**Nanobody variants against a DinI-like family protein from Erwinia**

The target is a DinI-like family protein from Erwinia, and the binder is a nanobody; each chain is numbered sequentially as shown.

Target sequence: MLLDVTINKESGLGKEKLQAFEAELHRQVIAVFPATKISVHESIESGFEMAGFTLESDRHALTRILQTTMQTFQIPY

Starting nanobody: QVQLQESGGGLVQAGGSLRLSCAVSGSISSFVEMDWYRQAPGKQRELVASLSNILVKYYADSVKGRFTITRDNAKNTVYLQMNSLKPEDTAVYYCHASKDWSVDPDSDNHYWGQGTQVTVSS

The predicted pose of the binder on its target:
Amino acid sequence: MLLDVTINKESGLGKEKLQAFEAELHRQVIAVFPATKISVHESIESGFEMAGFTLESDRHALTRILQTTMQTFQIPY
Amino acid sequence: QVQLQESGGGLVQAGGSLRLSCAVSGSISSFVEMDWYRQAPGKQRELVASLSNILVKYYADSVKGRFTITRDNAKNTVYLQMNSLKPEDTAVYYCHASKDWSVDPDSDNHYWGQGTQVTVSS
């Protein structure tokens, strides 16, 4: 199972805030989905994609974790 | 009264492309998720692609890399770009939208279009 998060590098986050976001996202996701691989990248465009989550309730839970964590770190989407 | 209307279906040769549209009569921003489902004859309806209100995407394994879900908030429309079409993609395609994270598709917070036929000939 995979969660791929791409953050726009011009979002103004700074390296420390991005590292803190990645660490918190990893902690929250692994607490519920321990086998999930999480990739957080910077690029000229933002994007979010999950793979291997065949159960609808799992996809919704993961989406809510991502949404809450992004709100906590004030990351635009 | 929210209504969803699909369009863009039709007959296409294998390897071809189609773009489906789902027009929303209300505001698309009121939904937490918009999806495309499909149902082939004799099969259960299956999720094809999903797009959340924070733009998180999901694709069924059978369509990953070939289909792309997008939305246009100004037009209140969701799209499904279907490339490299195969005969097994033949189905009625349904637009679905939800106003909450409930998984009950028959609840008052879930809306369905009437469907558009996609037929892929070999």

Every structure and every binding effect described here is a computational prediction, not a laboratory measurement.

The first variant swaps valine 103 to asparagine, in CDR3 of the binder. After this swap, the binder is predicted to bind about as before, and the working design stays as it is. A greasy side chain gives way to a polar one of similar size. Neither version has a modelled pose reliable enough to say what residue 103 touches, so the contacts cannot explain the result.

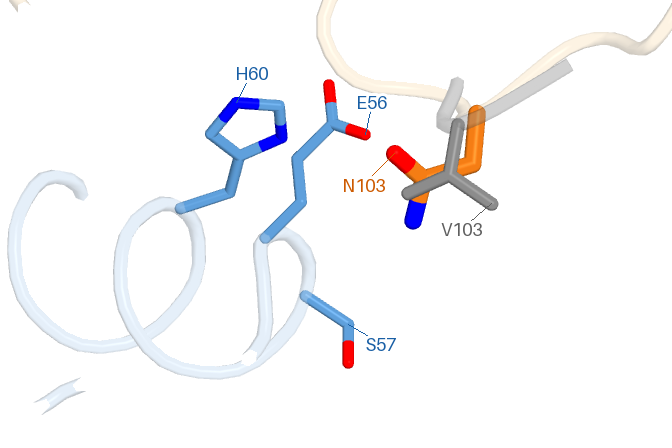
Valine 103 to asparagine, with the old side chain in gray, the new one in orange and target residues Glu56, Ser57 and His60 in blue. Dashes in these pictures mark polar contacts in a single prediction; the description keeps to bonds found in a majority of the models.

The next swap is tyrosine 58 to arginine, in CDR2. In this variant, the interaction with the target is predicted to be weakened, so Tyr58 stays. The swap trades an aromatic ring for a long, positively charged chain. The loss may reflect a need for the ring, but with no dependable pose before or after, that remains a guess.

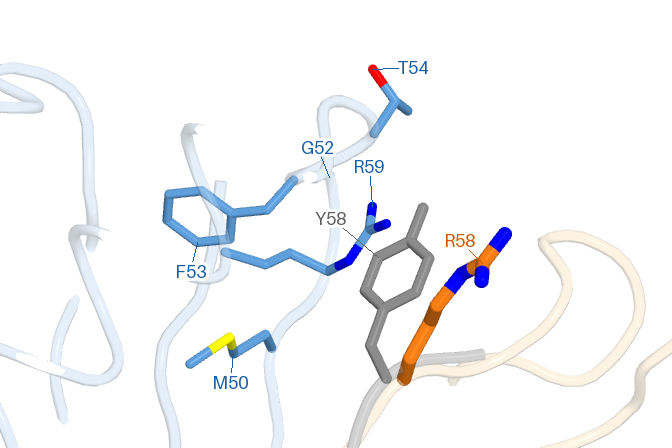
Tyrosine 58 to arginine, drawn with target residues Met50, Gly52, Phe53, Thr54 and Arg59.

Isoleucine 54, also in CDR2, is now swapped to phenylalanine. The complex between the target and this variant is predicted to bind less tightly than the working design, which keeps Ile54. Both side chains are hydrophobic, but phenylalanine is larger and aromatic. Its extra size may be unwelcome, though no trustworthy pose is available to show where it would go.

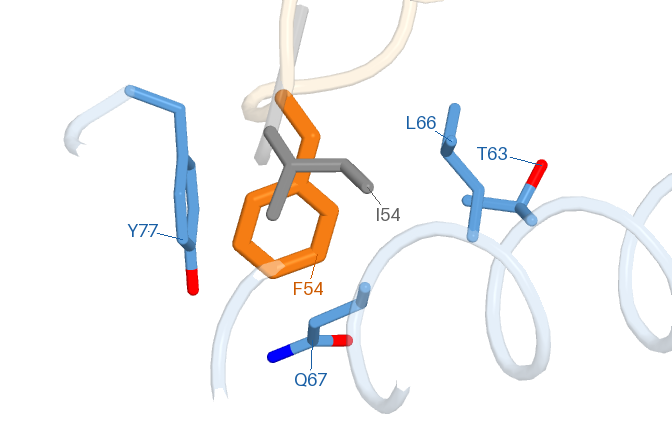
Isoleucine 54 to phenylalanine, drawn with target residues Thr63, Leu66, Gln67 and Tyr77.

The fourth variant carries tyrosine 59 to threonine, in the same loop. After the swap, the binder is expected to bind more loosely, and Tyr59 is retained. Threonine is much smaller and has no ring, so it offers less surface for contact. Whether that is the cause cannot be read from the models, which do not place either residue reliably.

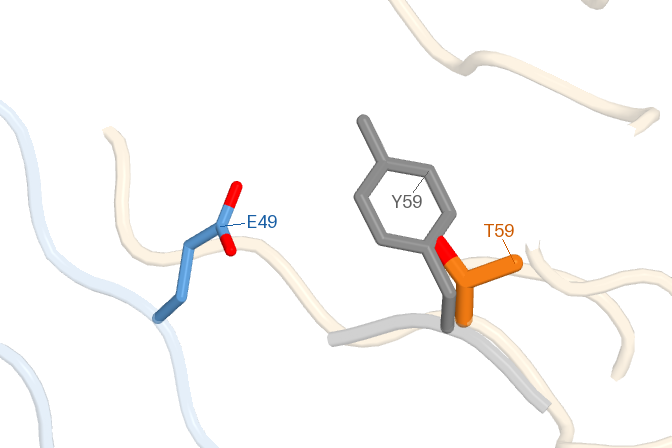
Tyrosine 59 to threonine, drawn with target residue Glu49.

Valine 56 to leucine is a modest swap in CDR2, adding one carbon to a hydrophobic side chain. In this variant, the interaction with the target is predicted to be greatly strengthened, and Leu56 enters the working design. The model now has a confident pose, in which Leu56 nestles against the target's Phe48, Glu49, Met50, Thr63 and Leu66. The longer side chain probably fills this largely hydrophobic site better than valine, although the old contacts are unknown.

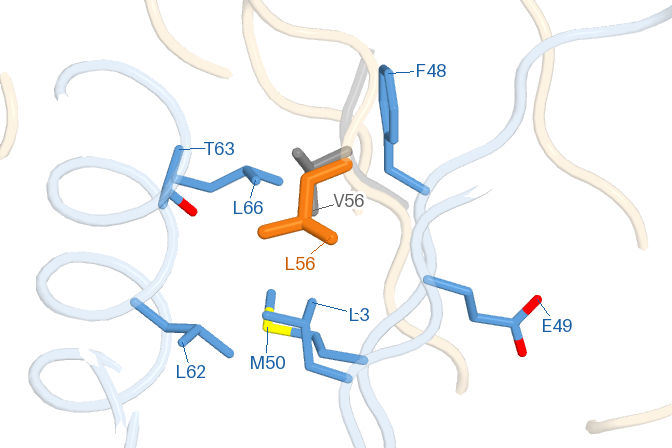
Valine 56 to leucine, drawn with target residues Leu3, Phe48, Glu49, Met50, Leu62, Thr63 and Leu66.

At the same position, leucine 56 is swapped to tryptophan. The complex between the target and this variant is predicted to bind far less tightly than the working design, so Leu56 stays. The confident pose disappears, and with it the modelled contacts with Phe48, Glu49, Met50, Thr63 and Leu66. Tryptophan is hydrophobic too, so its much greater bulk is the likelier problem.

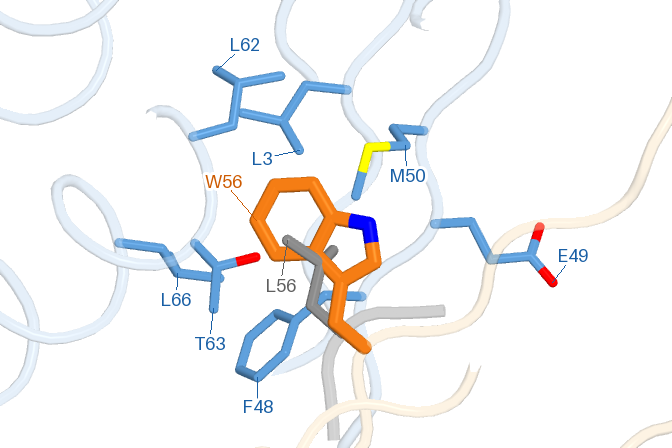
Leucine 56 to tryptophan, drawn with target residues Leu3, Phe48, Glu49, Met50, Leu62, Thr63 and Leu66.

Two neighboring swaps come together next: isoleucine 54 to leucine and leucine 55 to phenylalanine. After them, the binder is predicted to bind more loosely, and neither is kept. Residue 54 still rests on the target's Thr63, Leu66, Gln67 and Tyr77, and residue 55 still makes only slight contact with Phe48. Elsewhere, Val32 gains contact with His60, and Glu33 gains contact and a salt bridge with Arg59. Against that, Leu56 and Trp101 lose contact with Thr63, and Val103 loses contact with Glu56. These losses may outweigh the gains, but the pair cannot be separated.

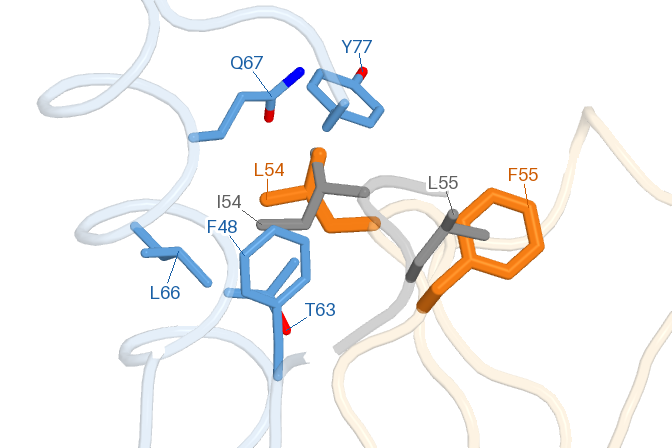
Isoleucine 54 to leucine and leucine 55 to phenylalanine, drawn with target residues Phe48, Thr63, Leu66, Gln67 and Tyr77.

Leucine 55 to glycine removes the whole side chain at that position. In this variant, the interaction with the target is predicted to be strengthened, and Gly55 joins the working design. Little is given up locally, since both residues only graze Phe48. Elsewhere, two salt bridges appear in the model: binder Glu33 with target Arg59, and binder Lys64 with target Glu49. These pairings of opposite charge may account for the gain.

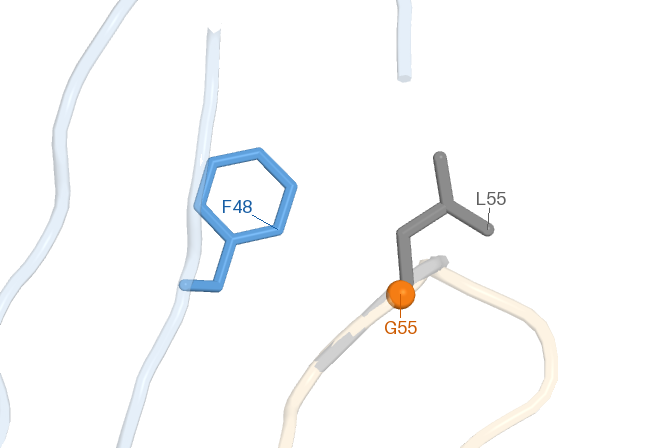
Leucine 55 to glycine, drawn with target residue Phe48.

Position 56 is now swapped from leucine to aspartate. The complex between the target and this variant is predicted to bind far less tightly than the working design, and Leu56 remains. Before the swap, Leu56 packs against Phe48, Glu49, Met50, Leu62, Thr63 and Leu66; afterwards no confident pose survives. A negative charge is probably a poor match for a mostly hydrophobic site that also includes the negatively charged Glu49.

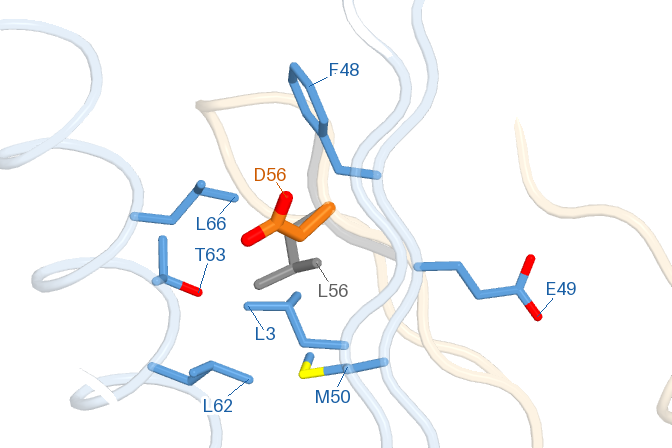
Leucine 56 to aspartate, laid onto the earlier design's pose, with target residues Leu3, Phe48, Glu49, Met50, Leu62, Thr63 and Leu66.

Serine 50 to arginine puts a long, positively charged side chain at the CDR2 edge of the interface. After this swap, the binder is expected to bind more loosely, and Ser50 stays. Serine touches Arg59 only lightly. Arginine forms a salt bridge with Glu56 but also sits near the like charge of Arg59. In the same model, Glu33 gives up its salt bridge with Arg59 for a hydrogen bond to His60, Ser52 loses Thr63, and Leu56 loses Leu62. The new salt bridge probably does not repay the crowding of positive charge and the lost contacts.

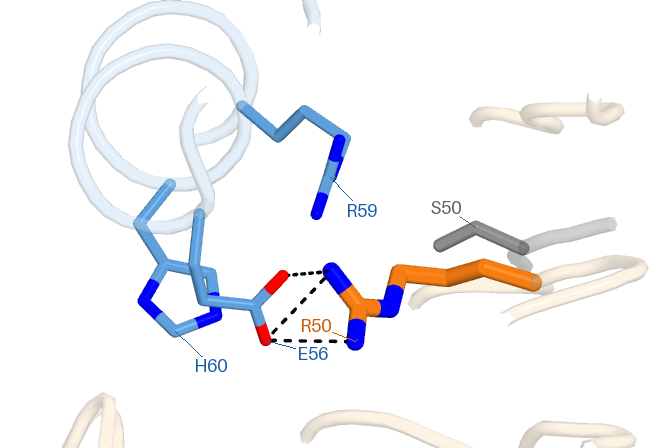
Serine 50 to arginine, drawn with target residues Glu56, Arg59 and His60.

In CDR2, serine 52 is swapped to asparagine. In this variant, the interaction with the target is predicted to be roughly preserved, and the working design keeps Ser52. Serine packs against Thr63; asparagine, a larger polar residue, hydrogen-bonds to it instead. Lys64 also gains contact with Ala51. Meanwhile Glu33 loses its salt bridge with Arg59, Leu56 its contact with Leu62, and Val103 its contact with Ser57. Gains and losses may roughly cancel.

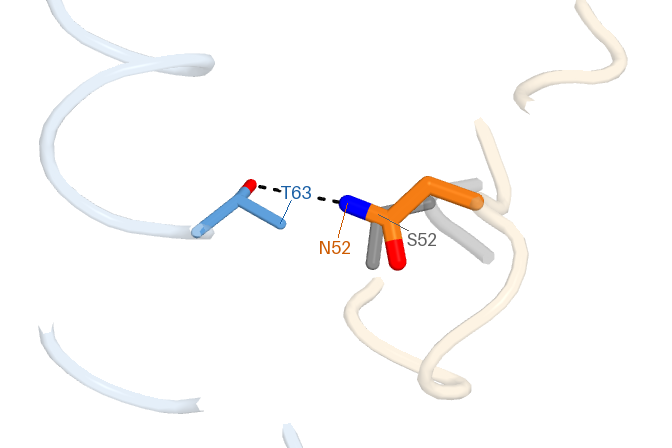
Serine 52 to asparagine, drawn with target residue Thr63.

The following variant combines leucine 56 to isoleucine with tyrosine 58 to threonine. The complex between the target and this variant is predicted to bind less tightly than the working design, so both original residues stay. Isoleucine keeps every target contact of Leu56 except Leu62. Tyr58 packs against Met50, Phe53, Thr54 and Arg59, whereas threonine keeps only Met50, adding a hydrogen bond to that residue's backbone. Tyr59 also loses Glu49, and Val103 loses Ser57. The smaller surface of threonine may contribute, but the two swaps are not tested apart.

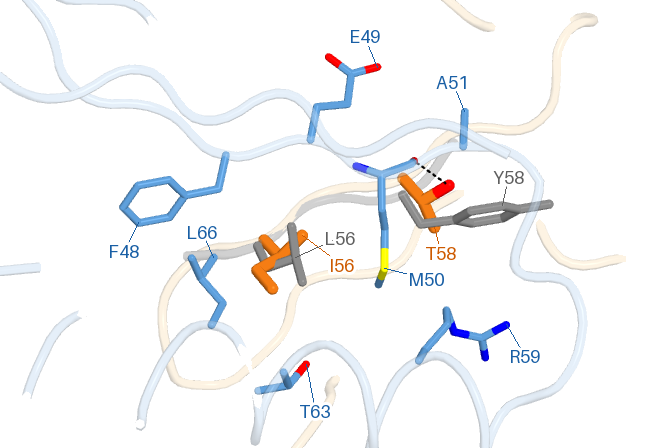
Leucine 56 to isoleucine and tyrosine 58 to threonine, drawn with target residues Phe48, Glu49, Met50, Ala51, Arg59, Thr63 and Leu66.

Lysine 57 to methionine, in CDR2, is paired with aspartate 100 to serine, in CDR3. After these swaps, the binder is predicted to bind about as before, and neither is carried forward. Residue 57 meets Phe48 and Met50 through backbone-to-backbone hydrogen bonds, which survive the change of side chain. Residue 100 only brushes His60 in both models. Tyr59 loses its contact with Glu49, with no clear overall cost.

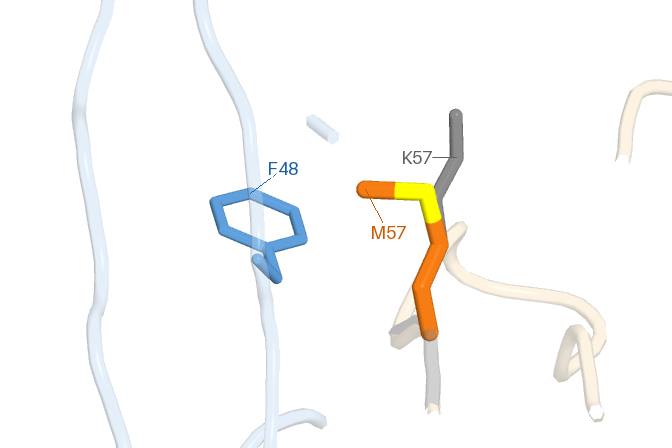
Lysine 57 to methionine, drawn with target residue Phe48.

Two CDR3 swaps are made together: histidine 96 to lysine and tryptophan 101 to glutamate. In this variant, the interaction with the target is predicted to be strengthened, and both swaps enter the working design. His96 barely reaches Glu56, while Lys96 forms a salt bridge with it. Trp101 packs against His60, Thr63 and Arg64 and hydrogen-bonds to His60 through its backbone; Glu101 keeps a hydrogen bond to His60 but loses the packing. Asp35 gains a salt bridge with Arg59, and Val103 loses Ser57. The added charge pairing may outweigh the lost aromatic surface, though neither swap can claim the credit alone.

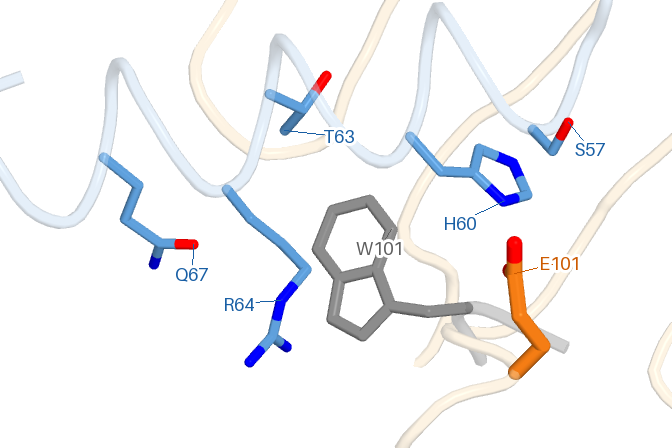
Tryptophan 101 to glutamate, drawn with target residues Ser57, His60, Thr63, Arg64 and Gln67.

Aspartate 100 to glycine strips a charged side chain from CDR3. The complex between the target and this variant is predicted to bind about as tightly as the working design, which keeps Asp100. The aspartate's salt bridge with Arg64 is lost, leaving Gly100 in slight contact with His60. Ser98 exchanges a hydrogen bond to His60 for one to Glu56, and His110 gains contact with Glu56. These shifts may compensate for the missing charge pair.

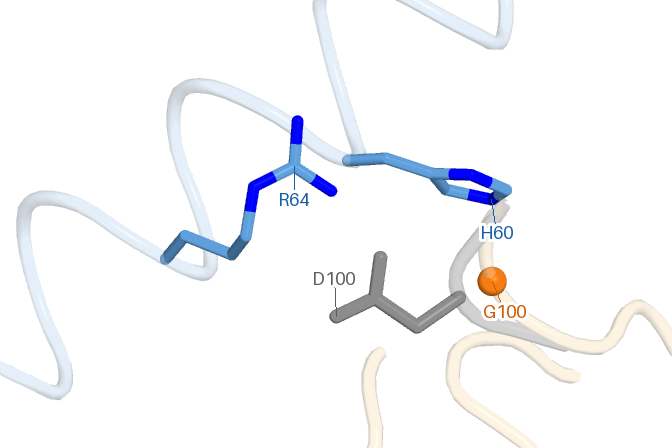
Aspartate 100 to glycine, drawn with target residues His60 and Arg64.

Isoleucine 54 to leucine is next combined with serine 98 to tyrosine, in CDR3. After both swaps, the binder is predicted to bind more loosely, and neither is kept. Leu54 loses Thr63 but gains Phe48 and Met70, while holding on to Leu66, Gln67 and Tyr77. Tyr98 packs against His60 where Ser98 hydrogen-bonds to it. Ser50 also gains a hydrogen bond to Arg59, and His110 gains contact with Glu56. The contacts do not clearly explain the decline, or show which swap matters more.

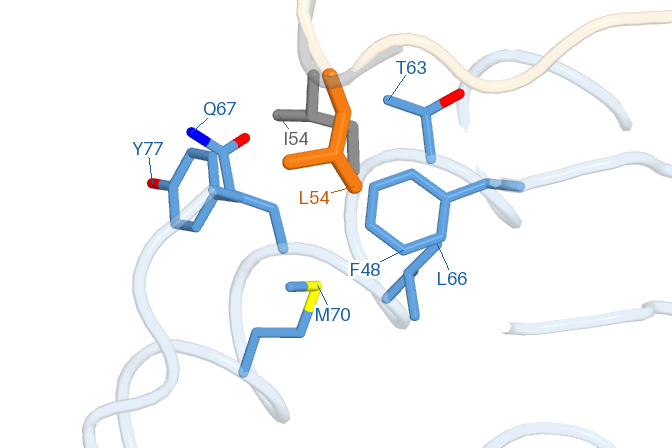
Isoleucine 54 to leucine, drawn with target residues Phe48, Thr63, Leu66, Gln67, Met70 and Tyr77.

Glycine 55 is now swapped to isoleucine, restoring a hydrophobic side chain. In this variant, the interaction with the target is predicted to be weakened, and Gly55 stays. Both residues make the same faint contact with Phe48, so the added bulk appears to earn nothing from the target. The contacts do not show what makes it worse.

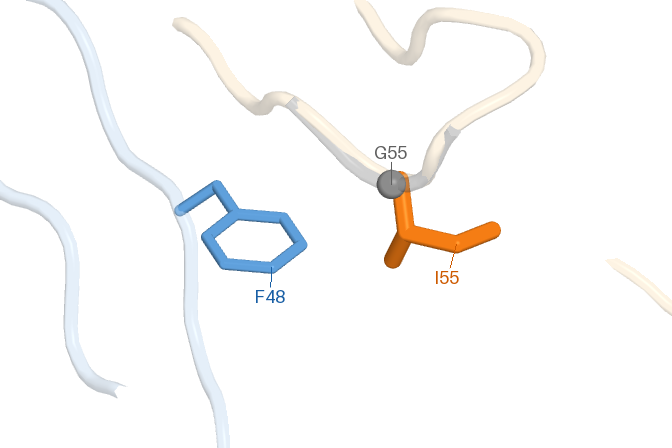
Glycine 55 to isoleucine, drawn with target residue Phe48.

The last variant swaps glutamate 33 to isoleucine, in CDR1. The complex between the target and this variant is predicted to bind about as tightly as the working design, which keeps Glu33. Glutamate has a salt bridge with Arg59 but lies near the like charge of Glu56. Isoleucine loses both interactions and still packs against Arg59 and His60. Leu47 and Ser50 gain contact with Arg59, and Ser50 also hydrogen-bonds to it. Losing an attraction and a repulsion together may explain the small net effect.

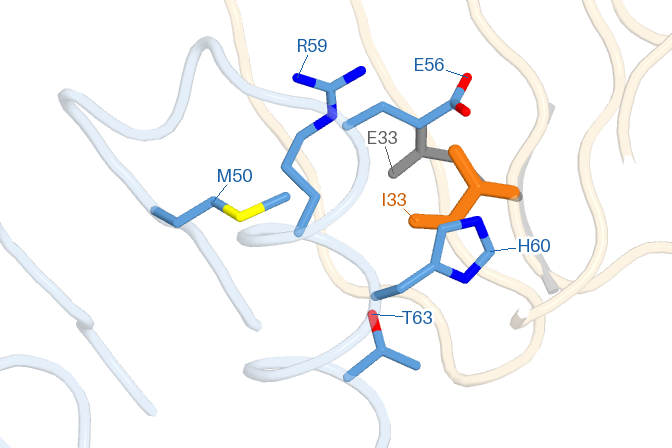
Glutamate 33 to isoleucine, drawn with target residues Met50, Glu56, Arg59, His60 and Thr63.

The best design overall therefore carries four swaps from the start: valine 56 to leucine, leucine 55 to glycine, histidine 96 to lysine and tryptophan 101 to glutamate. It is predicted to bind far more tightly than the starting nanobody, with a confident modelled interface.

Final design: QVQLQESGGGLVQAGGSLRLSCAVSGSISSFVEMDWYRQAPGKQRELVASLSNIGLKYYADSVKGRFTITRDNAKNTVYLQMNSLKPEDTAVYYCKASKDESVDPDSDNHYWGQGTQVTVSS

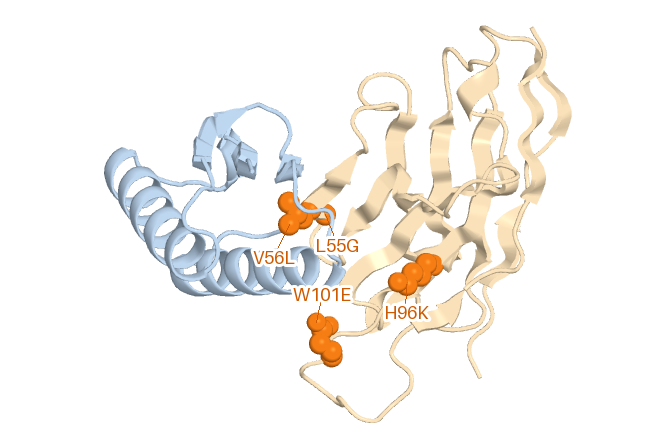
The whole final complex, with the target in pale blue, the binder in pale orange and the side chains that differ from the start as orange spheres.

For this target, the predictions favor a hydrophobic CDR2 core. Position 56 matters most: it calls for leucine, facing Phe48, Glu49, Met50, Leu62 and Leu66. Valine, tryptophan and aspartate each fare far worse there, and isoleucine falls short only alongside another swap. Isoleucine suits position 54, against Thr63, Leu66, Gln67 and Tyr77; phenylalanine is worse, and leucine is worse in two variants that each carry a second swap. Position 55 is best left as glycine, since larger side chains gain no real contact.

Tyrosine is favored at 58, beside Met50, Phe53 and Arg59, and at 59, beside Glu49, though the evidence at 59 is thinner. Around this core, charges should oppose the target's: lysine 96 faces Glu56, while acidic residues at 33, 35 and 100 face Arg59 or Arg64. The changes at 33 and 100 suggest that single salt bridges can be dispensable, and the benefit of lysine 96 is not separated from that of glutamate 101. What to avoid is clearer: bulk or negative charge at 56, needless side chains at 55, and arginine at 50, where it crowds Arg59.